Biochemist: What makes this surface hard to bind? The target is a ribosome hibernation promoting factor from Verrucomicrobiota.

Structural biologist: Its site mixes two chemistries. Greasy and aromatic side chains sit on helices among lysines and acids, with more polar residues on nearby loops. A binder must fill the greasy parts while placing its charges carefully. No assay stands behind any of this: the structures and the effects on binding are all a model's predictions.

Biochemist: Here are the two chains, each numbered sequentially. The binder is a nanobody.
Target sequence: MKDRTNDIIISGHNLDLTKALKSMVIEKVSKLFEHENHIIRIRVELSTRQSNHVKEHLAKGLVEIKGKDLVANVSSEDLYKSIDLLETKLDRMLRRRSRLRVLKRKQPHSLDIPAEIPKVQSA
Starting nanobody: QVQLQESGGGLVQAGGSLRLSCAASGSTISGNPVGWYRQAPGKQREFVAISPRGREYYAGSVKGRFTISRDNAKNTVYLQMNSLEPEDTAVYYCNVEEGGKDYWGQGTQVTVSA

In silico complex, binder last:
């Protein structure tokens, strides 16, 4: 497994971004690189929002990837839960994207060409 | 200021178990996030487990095998490590987060032989 730590950018808004917190984020999102070789970079933004007596913990992930980027947002009552949920959501999105790319590649490339090349004729 | 001392490391065969302890002093761990991290030679320190206020989150590579726990009365954090693999070999560090700051112990060596 390649070390892609330098390709993970972590930022915080309205929270203290400690070394321990960064390490957890890195561990959680590093697994995403295992599912897709075309990821350029993963950006994670952690933040908090307060309403009355409830504190929301927000996690936003941007997976920069060849083709179209993937974006996910999650929130929960606990920052560490939000990090876990974010990874789960991005993982699901990446697996779906990877399966669709494999199917698309196999469909165009799996078509057998007959031994006789048909004469080009369209209506 | 929190001071942390890890213990319980050692040499164990693959498939074996160890229990790490982390005694805290200088402040209470009650109400603070506590966790375990590890660093293998030539690698960066990586997350293993964290317990923020009674919930537990694990690195994917240890989930189901490792259990973090705490005893607030003894001001102590534990890591029960089961089904150990050679890849778990590392120095294990205890962490307490207080006041937006990380506090770390000196580490305890865990070596898992094939």
């Amino acid at each position: 497994m390649k070390d892609r730590t330098n390709d993970i950018i972590i930022s915080g808004h309205n929270l203290d971004l400690t070394k321990a917190l960064k390490s957890m984020v890195i561990e959680k999102v590093s697994k995403l690189f295992e599912h897709e070789n075309h990821i350029i970079r993963i950006r994670v933004e952690l933040s908090t929002r307060q309403s009355n007596h409830v504190k929301e913990h927000l996690a936003k992930g941007l997976v920069e990837i060849k083709g179209k980027d993937l974006v996910a947002n999650v929130s929960s009552e606990d920052l560490y839960k939000s990090i876990d949920l974010l990874e789960t959501k991005l993982d699901r999105m990446l697996r779906r994207r990877s399966r669709l790319r494999v199917l698309k590649r196999k469909q165009p490339h799996s078509l057998d060409i007959p031994a006789e090349i048909p004469k080009v004729q369209s209506a | 200021q929190v001071q942390l001392q890890e213990s319980g490391g050692g040499l164990v065969q693959a498939g074996g178990s160890l229990r790490l302890s982390c005694a805290a002093s200088g402040s209470t761990i009650s109400g603070n996030p506590v966790g375990w991290y590890r660093q293998a030679p030539g690698k960066q320190r990586e997350f293993v487990a964290i317990s923020p206020r009674g919930r537990e989150y694990y690195a994917g590579s240890v989930k189901g095998r490792f259990t973090i726990s705490r005893d607030n009365a003894k001001n102590t954090v534990y890591l029960q490590m089961n089904s150990l693999e050679p890849e778990d070999t590392a120095v294990y560090y205890c962490n307490v987060e207080e006041g937006g700051k990380d506090y770390w112990g000196q580490g305890t060596q865990v070596t898992v032989s094939a």

Biochemist: The first step is T28D/E97F. The binder's Thr28, in CDR1, has no steady contact with the target. Its Glu97, in CDR3, hydrogen-bonds to the target's Tyr80. I need a binder at least as good as the running best, which is still the start. Does this variant clear that bar?

Structural biologist: No, it is predicted to fall far short. The model finds no docking it trusts, so there are no new contacts to read. One likely factor is that a Phe97 side chain cannot hydrogen-bond to Tyr80 as Glu97 does.

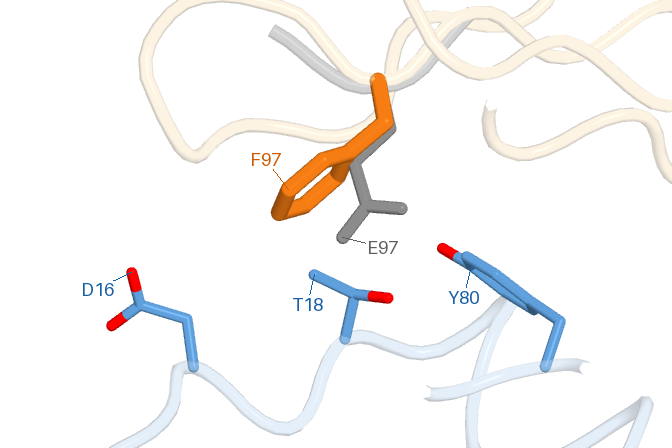
Close-up of E97F near the target's Asp16, Thr18 and Tyr80, with the old side chain in gray, the new one in orange and the target in blue. Throughout, dashed lines are the polar contacts of just the one model drawn; a bond that most other predictions lack is treated as absent in the text.

Biochemist: Next, A59L/D102P on the unchanged start. Ala59, at the end of CDR2, packs against the target's Glu27. Asp102, in CDR3, hydrogen-bonds to Thr18 and to the backbone of Lys19 and Ala20, and also packs on Thr18 and Ala20. Is binding lower or higher afterwards?

Structural biologist: Much lower, by the prediction, and again the docking is unreliable. Proline's side chain cannot form hydrogen bonds, so losing Asp102 probably hurts, though Leu59 may share the blame.

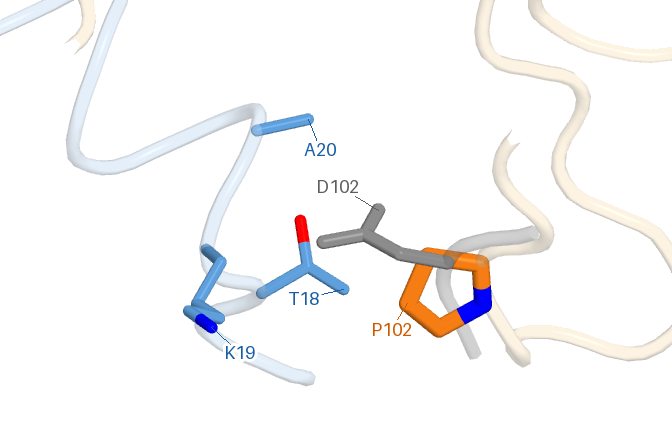
Close-up of D102P beside the target's Thr18, Lys19 and Ala20.

Biochemist: Now Y58T/D102N. Tyr58, in CDR2, uses its backbone to hydrogen-bond to the target's Lys28, and Asp102 has the bonds you just heard about. Sorry for my English, but I want to ask: after this mutation, is the binding to the target going down?

Structural biologist: Yes, it is expected to go down a long way, with no dependable pose. Asn102 is close to Asp in size but has no charge, which may matter here. The pair doesn't show which swap does the damage.

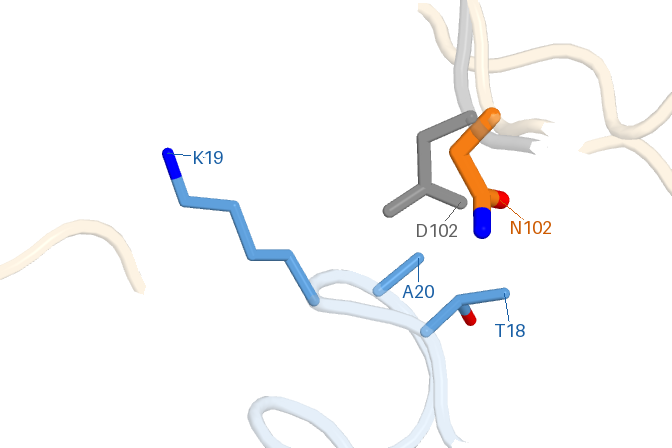
Close-up of D102N beside the target's Thr18, Lys19 and Ala20.

Biochemist: The start still stands, so P52D/R55N/G100R goes onto it. In CDR2, Pro52 packs on the target's Tyr80, while Arg55 forms a salt bridge with Glu77 but lies close to the like-charged Lys81. In CDR3, Gly100 only grazes Asp16 and Thr18. Does the triple variant match the running best?

Structural biologist: No, the model places it far below. It gives no interface worth interpreting. Asp52 would bring a negative charge near the target's Asp78, a plausible source of repulsion, but three swaps moved together.

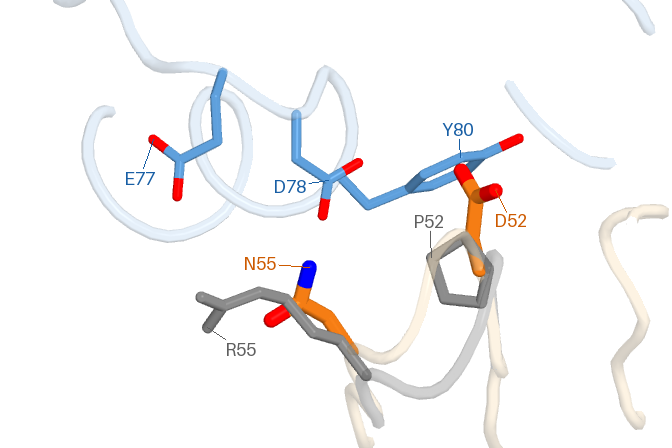
Close-up of P52D and R55N near the target's Glu77, Asp78 and Tyr80.

Biochemist: Then Y57R/E97D/G100M. Tyr57, in CDR2, packs on the target's Met24, Tyr80, Lys81 and Asp84 and hydrogen-bonds to Asp78. Glu97 holds Tyr80, and Gly100 sits lightly by the loop. Higher or lower?

Structural biologist: Far lower, as computed, and the complex is not resolved with confidence. Asp97 keeps the charge of Glu97 but is shorter, so it may not reach Tyr80. The other two swaps could matter as much.

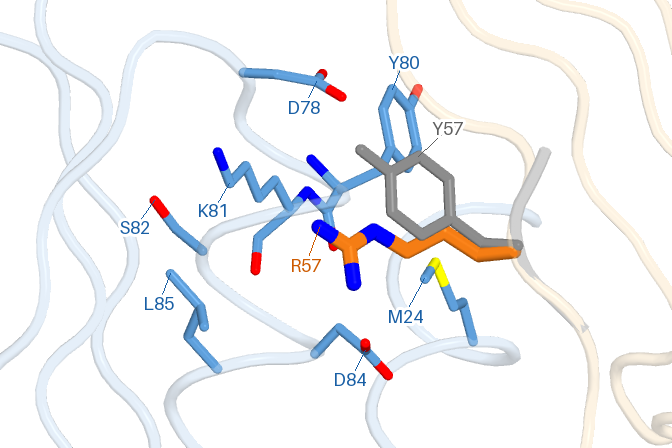
Close-up of Y57R among the target's Met24, Asp78, Tyr80, Lys81 and Asp84.

Biochemist: The next step is R53N/R55G, both in CDR2. Arg53 has no steady contact. Arg55 has its salt bridge to Glu77 and its awkward neighbor Lys81. Is the predicted binding going down after this one?

Structural biologist: No, it goes up instead, so this variant becomes the running best. Neither new residue holds a steady contact, but Pro52 now also packs on the target's Asp78. Removing Arg55's positive charge from near Lys81 may outweigh the lost salt bridge, though the two swaps were not separated.

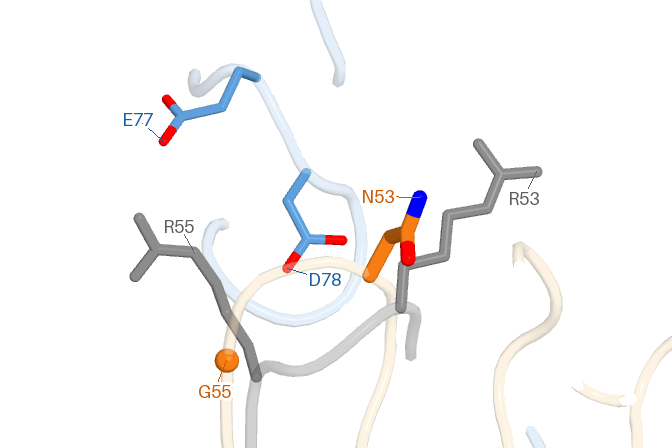
Close-up of R55G and R53N near the target's Glu77 and Asp78.

Biochemist: On that new background comes P52I/D102S. Pro52 packs on Asp78 and Tyr80, and Asp102 keeps its bonds to Thr18 and the backbone of Lys19 and Ala20. Does the variant hold the new standard?

Structural biologist: No, it is predicted to be far weaker, without a trustworthy pose. Ser102 is shorter than Asp and uncharged, so it may not keep those bonds. The part played by Ile52 is unknown.

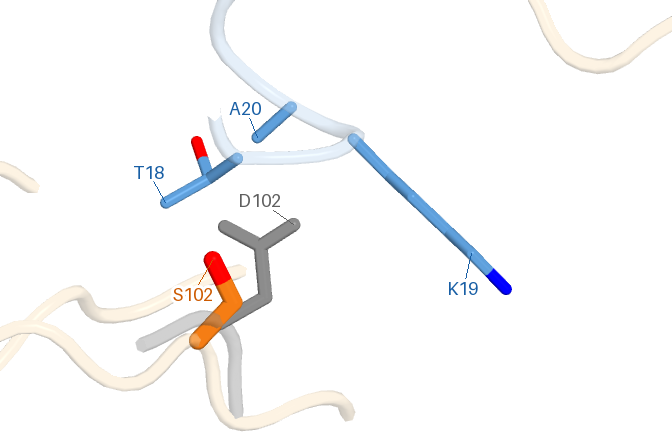
Close-up of D102S beside the target's Thr18, Lys19 and Ala20.

Biochemist: P33R/G99R follows. Pro33, in CDR1, packs on the target's Tyr80, and Gly99, in CDR3, brushes Asp16. Is the binding higher or lower?

Structural biologist: Much lower, according to the model, which cannot settle the complex. Arginine is far bulkier than either original residue, so crowding is a reasonable guess at both places.

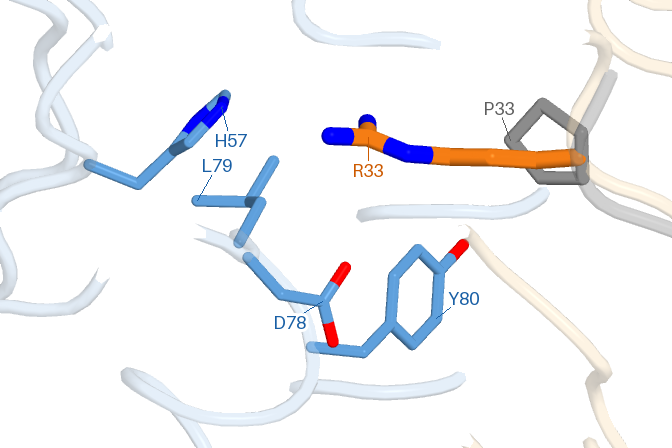
Close-up of P33R near the target's His57, Asp78, Leu79 and Tyr80.

Biochemist: Y57L/N95L/D102Q is next. Tyr57 hydrogen-bonds to Asp78 and packs on Tyr80, Lys81 and Asp84. Asn95, in CDR3, just touches Ala20, and Asp102 has its usual bonds. Does the expected binding drop?

Structural biologist: Yes, it drops sharply, and no contacts can be read. Gln102 is longer than Asp and has no charge, which may spoil that cluster of bonds. The two leucines remain possible culprits.

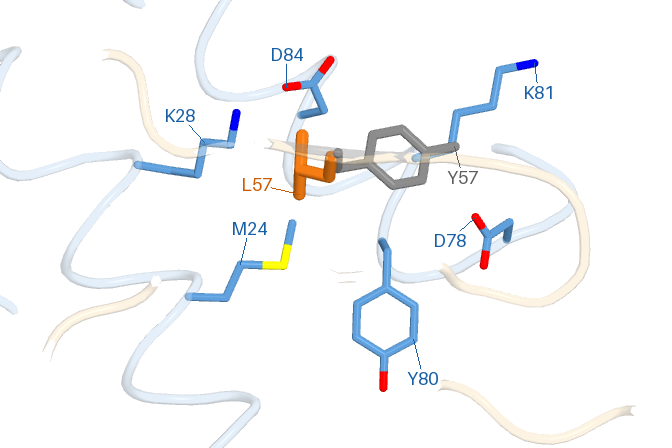
Close-up of Y57L among the target's Met24, Lys28, Asp78, Tyr80, Lys81 and Asp84.

Biochemist: Then I50F/G99Q/K101R. Ile50, in CDR2, packs on the target's Met24 and Tyr80. Gly99 and Lys101, in CDR3, lightly touch Asp16 and Thr18 respectively. Is this at least as good as the running best?

Structural biologist: No, it is modelled as far worse, with an uncertain pose. Phe50 is larger than Ile and could crowd Met24 and Tyr80, but the CDR3 swaps may contribute.

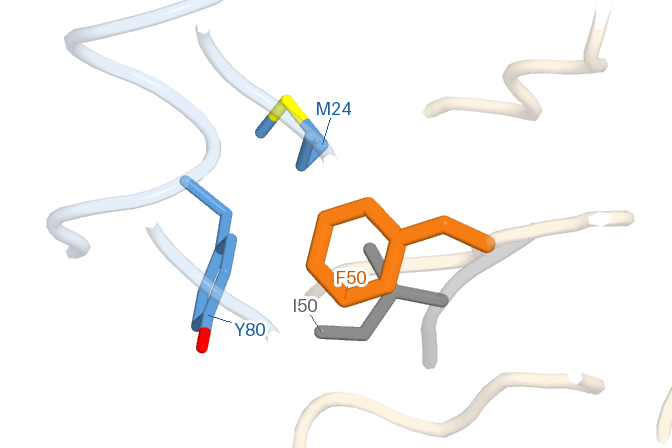
Close-up of I50F near the target's Met24 and Tyr80.

Biochemist: Now Y58K/E97R/G100N. Tyr58 has its backbone bond to Lys28, Glu97 its bond to Tyr80, and Gly100 its faint touch on Asp16 and Thr18. Which way does binding move?

Structural biologist: Lower, by a plain margin in the prediction. This time the contacts are readable. Lys58 keeps the backbone bond, Arg97 hydrogen-bonds to the backbone of Asp16 instead of to Tyr80, and Asn100 packs on Asp16. Those gains apparently don't make up for losing the bond to Tyr80.

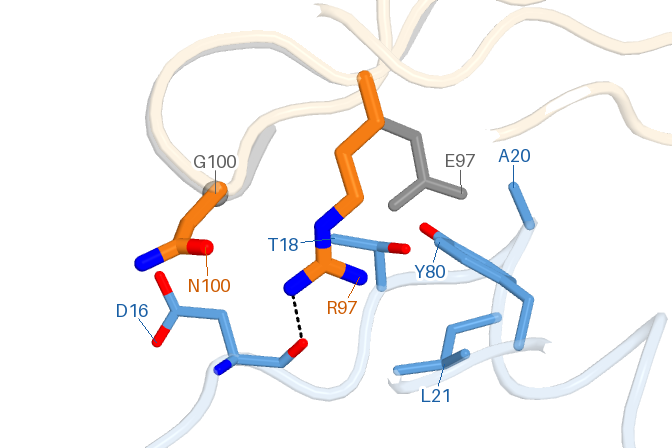
Close-up of E97R and G100N near the target's Asp16, Thr18, Ala20, Leu21 and Tyr80.

Biochemist: A59T/G100Y/D102E keeps an acid at 102. Ala59 packs on Glu27, Gly100 grazes the loop, and Asp102 has its bonds to Thr18, Lys19 and Ala20. Does binding go down here?

Structural biologist: Yes, very far down, as predicted, with no reliable interface. Glu102 keeps the charge but is longer, so fit may matter there as well. Tyr100 is also a large addition.

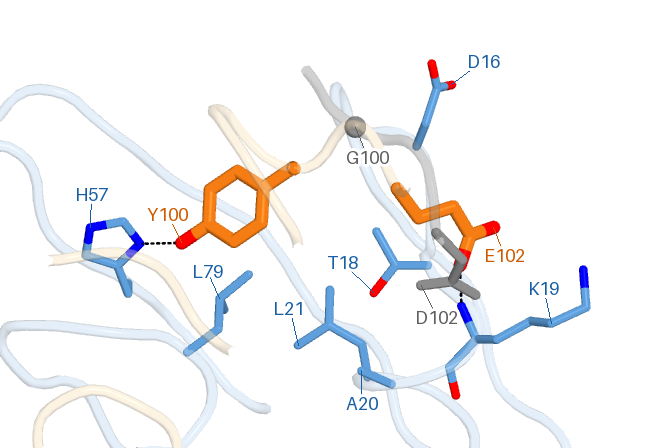
Close-up of D102E and G100Y near the target's Asp16, Thr18, Lys19, Ala20 and Leu21.

Biochemist: Next, V34A/Y57I. Val34, in CDR1, has no steady contact, and Tyr57 has its bond to Asp78 and its packing on Tyr80, Lys81 and Asp84. Can this pair equal the running best?

Structural biologist: Yes, and it is predicted to surpass it, so both swaps carry forward. Ile57 packs on Met24, Tyr80 and Asp84 but loses the bond to Asp78, while Ile50 loses its packing on Met24. These contacts don't explain the gain.

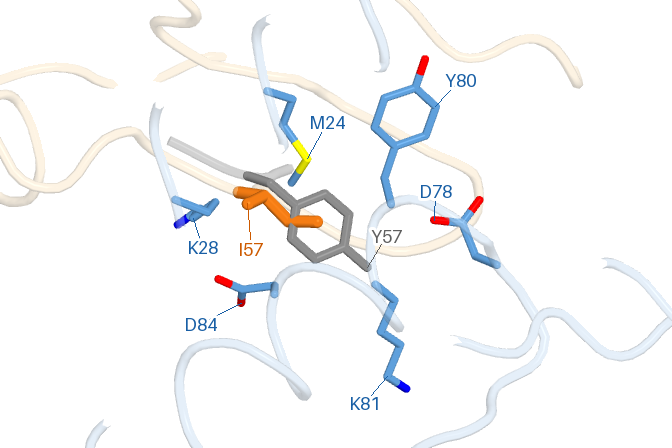
Close-up of Y57I among the target's Met24, Lys28, Asp78, Tyr80, Lys81 and Asp84.

Biochemist: On this version, P52G/Y58G. Pro52 packs on Asp78 and Tyr80, and Tyr58 bonds to Lys28 through its backbone. Lower or higher?

Structural biologist: Far lower in the model, with no firm docking. Gly52 has no side chain to pack on Tyr80, which may be part of it. Tyr58's recorded bond doesn't involve its side chain, so its role is unclear.

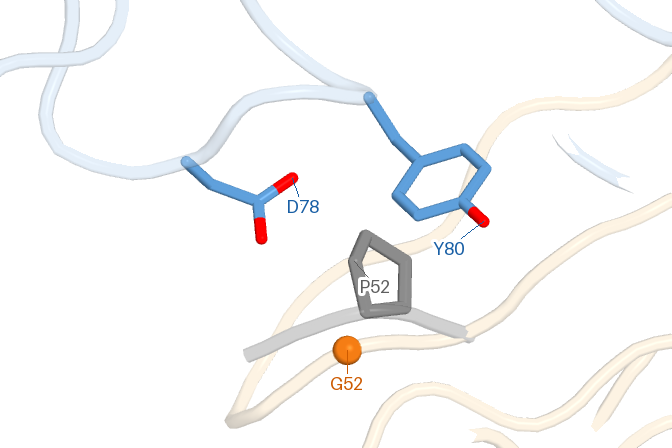
Close-up of P52G near the target's Asp78 and Tyr80.

Biochemist: Then N32L/P52H/I57Y, which restores the original tyrosine at 57. Asn32, in CDR1, has no steady contact, Pro52 packs on Asp78 and Tyr80, and Ile57 packs on Met24, Tyr80 and Asp84. Does the predicted binding fall?

Structural biologist: No, it rises by a large step, and this becomes the running best. His52 keeps the packing and adds a hydrogen bond to Asp78, a likely help. Tyr57 packs on Tyr80, Lys81 and Asp84, Asn53 now hydrogen-bonds to Asp78, and Ile50 packs on Met24 again. Leu32 makes no steady contact, and the three swaps cannot be ranked.

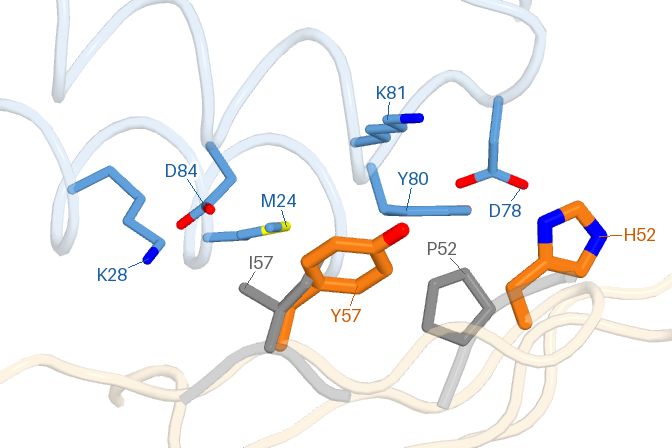
Close-up of I57Y and P52H among the target's Met24, Asp78, Tyr80, Lys81 and Asp84.

Biochemist: P33W/Y58Q/G100R goes on top of that. Pro33 packs on Tyr80, Tyr58 has its backbone bond to Lys28, and Gly100 barely meets Asp16 and Thr18. Is it good enough to replace the running best?

Structural biologist: No, it is expected to be far worse, and its pose is not credible. Trp33 and Arg100 are both much bulkier than what they replace, so crowding is again plausible.

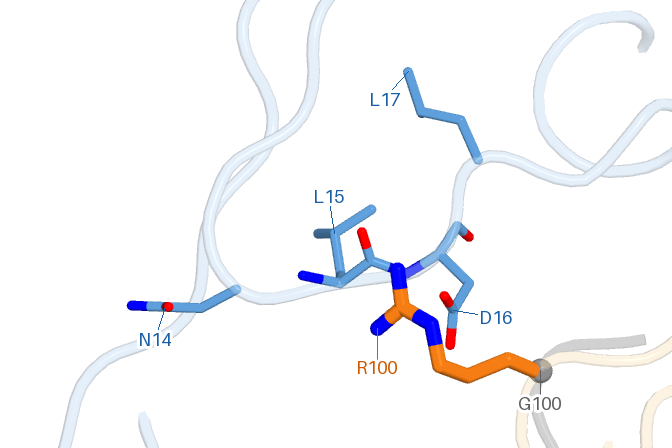
Close-up of G100R near the target's Asn14, Leu15, Asp16 and Leu17.

Biochemist: So which design ends up on top?

Structural biologist: The one with N32L/V34A/P52H/R53N/R55G relative to the start, predicted to bind far better than the start does.
Final nanobody: QVQLQESGGGLVQAGGSLRLSCAASGSTISGLPAGWYRQAPGKQREFVAISHNGGEYYAGSVKGRFTISRDNAKNTVYLQMNSLEPEDTAVYYCNVEEGGKDYWGQGTQVTVSA

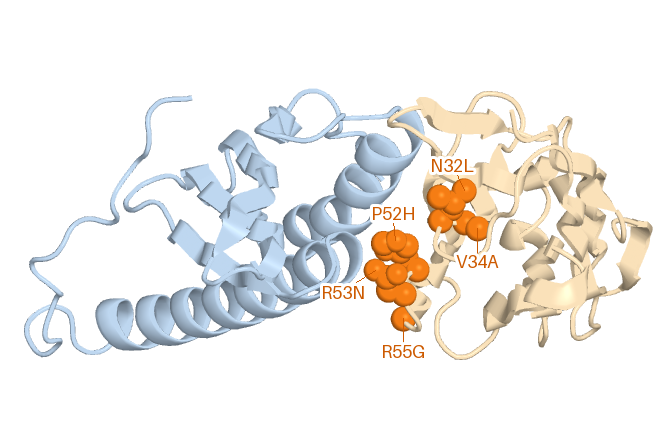
The whole final complex, with the target in pale blue, the binder in pale orange and the side chains that differ from the start as orange spheres.

Biochemist: What does this target want from a binder?

Structural biologist: The predictions favor Asp102 in CDR3, bonded to Thr18 and the start of the helix at Lys19 and Ala20. Pro, Asn, Ser, Gln and Glu all appear there in much weaker variants, though always beside other swaps. They also favor Glu97 facing Tyr80, since Phe, Asp and Arg fare worse in combination.

In CDR2, position 52 seems to want a side chain that packs on Tyr80 and can bond to Asp78. His does both, while Asp, Ile and Gly sit in losing sets. Position 57 is less clear: Tyr and Ile both appear in improvements, Arg and Leu only in losses. Keeping Tyr58 looks prudent, though its contacts don't say why. Near Lys81, Gly55 looks safer than Arg.

Small or compact residues are favored at Pro33, Ala59, Gly99 and Gly100, where every larger replacement belongs to a losing set. Ile50 suits the greasy patch of Met24 and Tyr80. Framework residues Tyr37, Phe47 and Trp104 also line the interface, but no swap tests them. Above all, avoid bulk in the tight places and negative charge beside Asp78.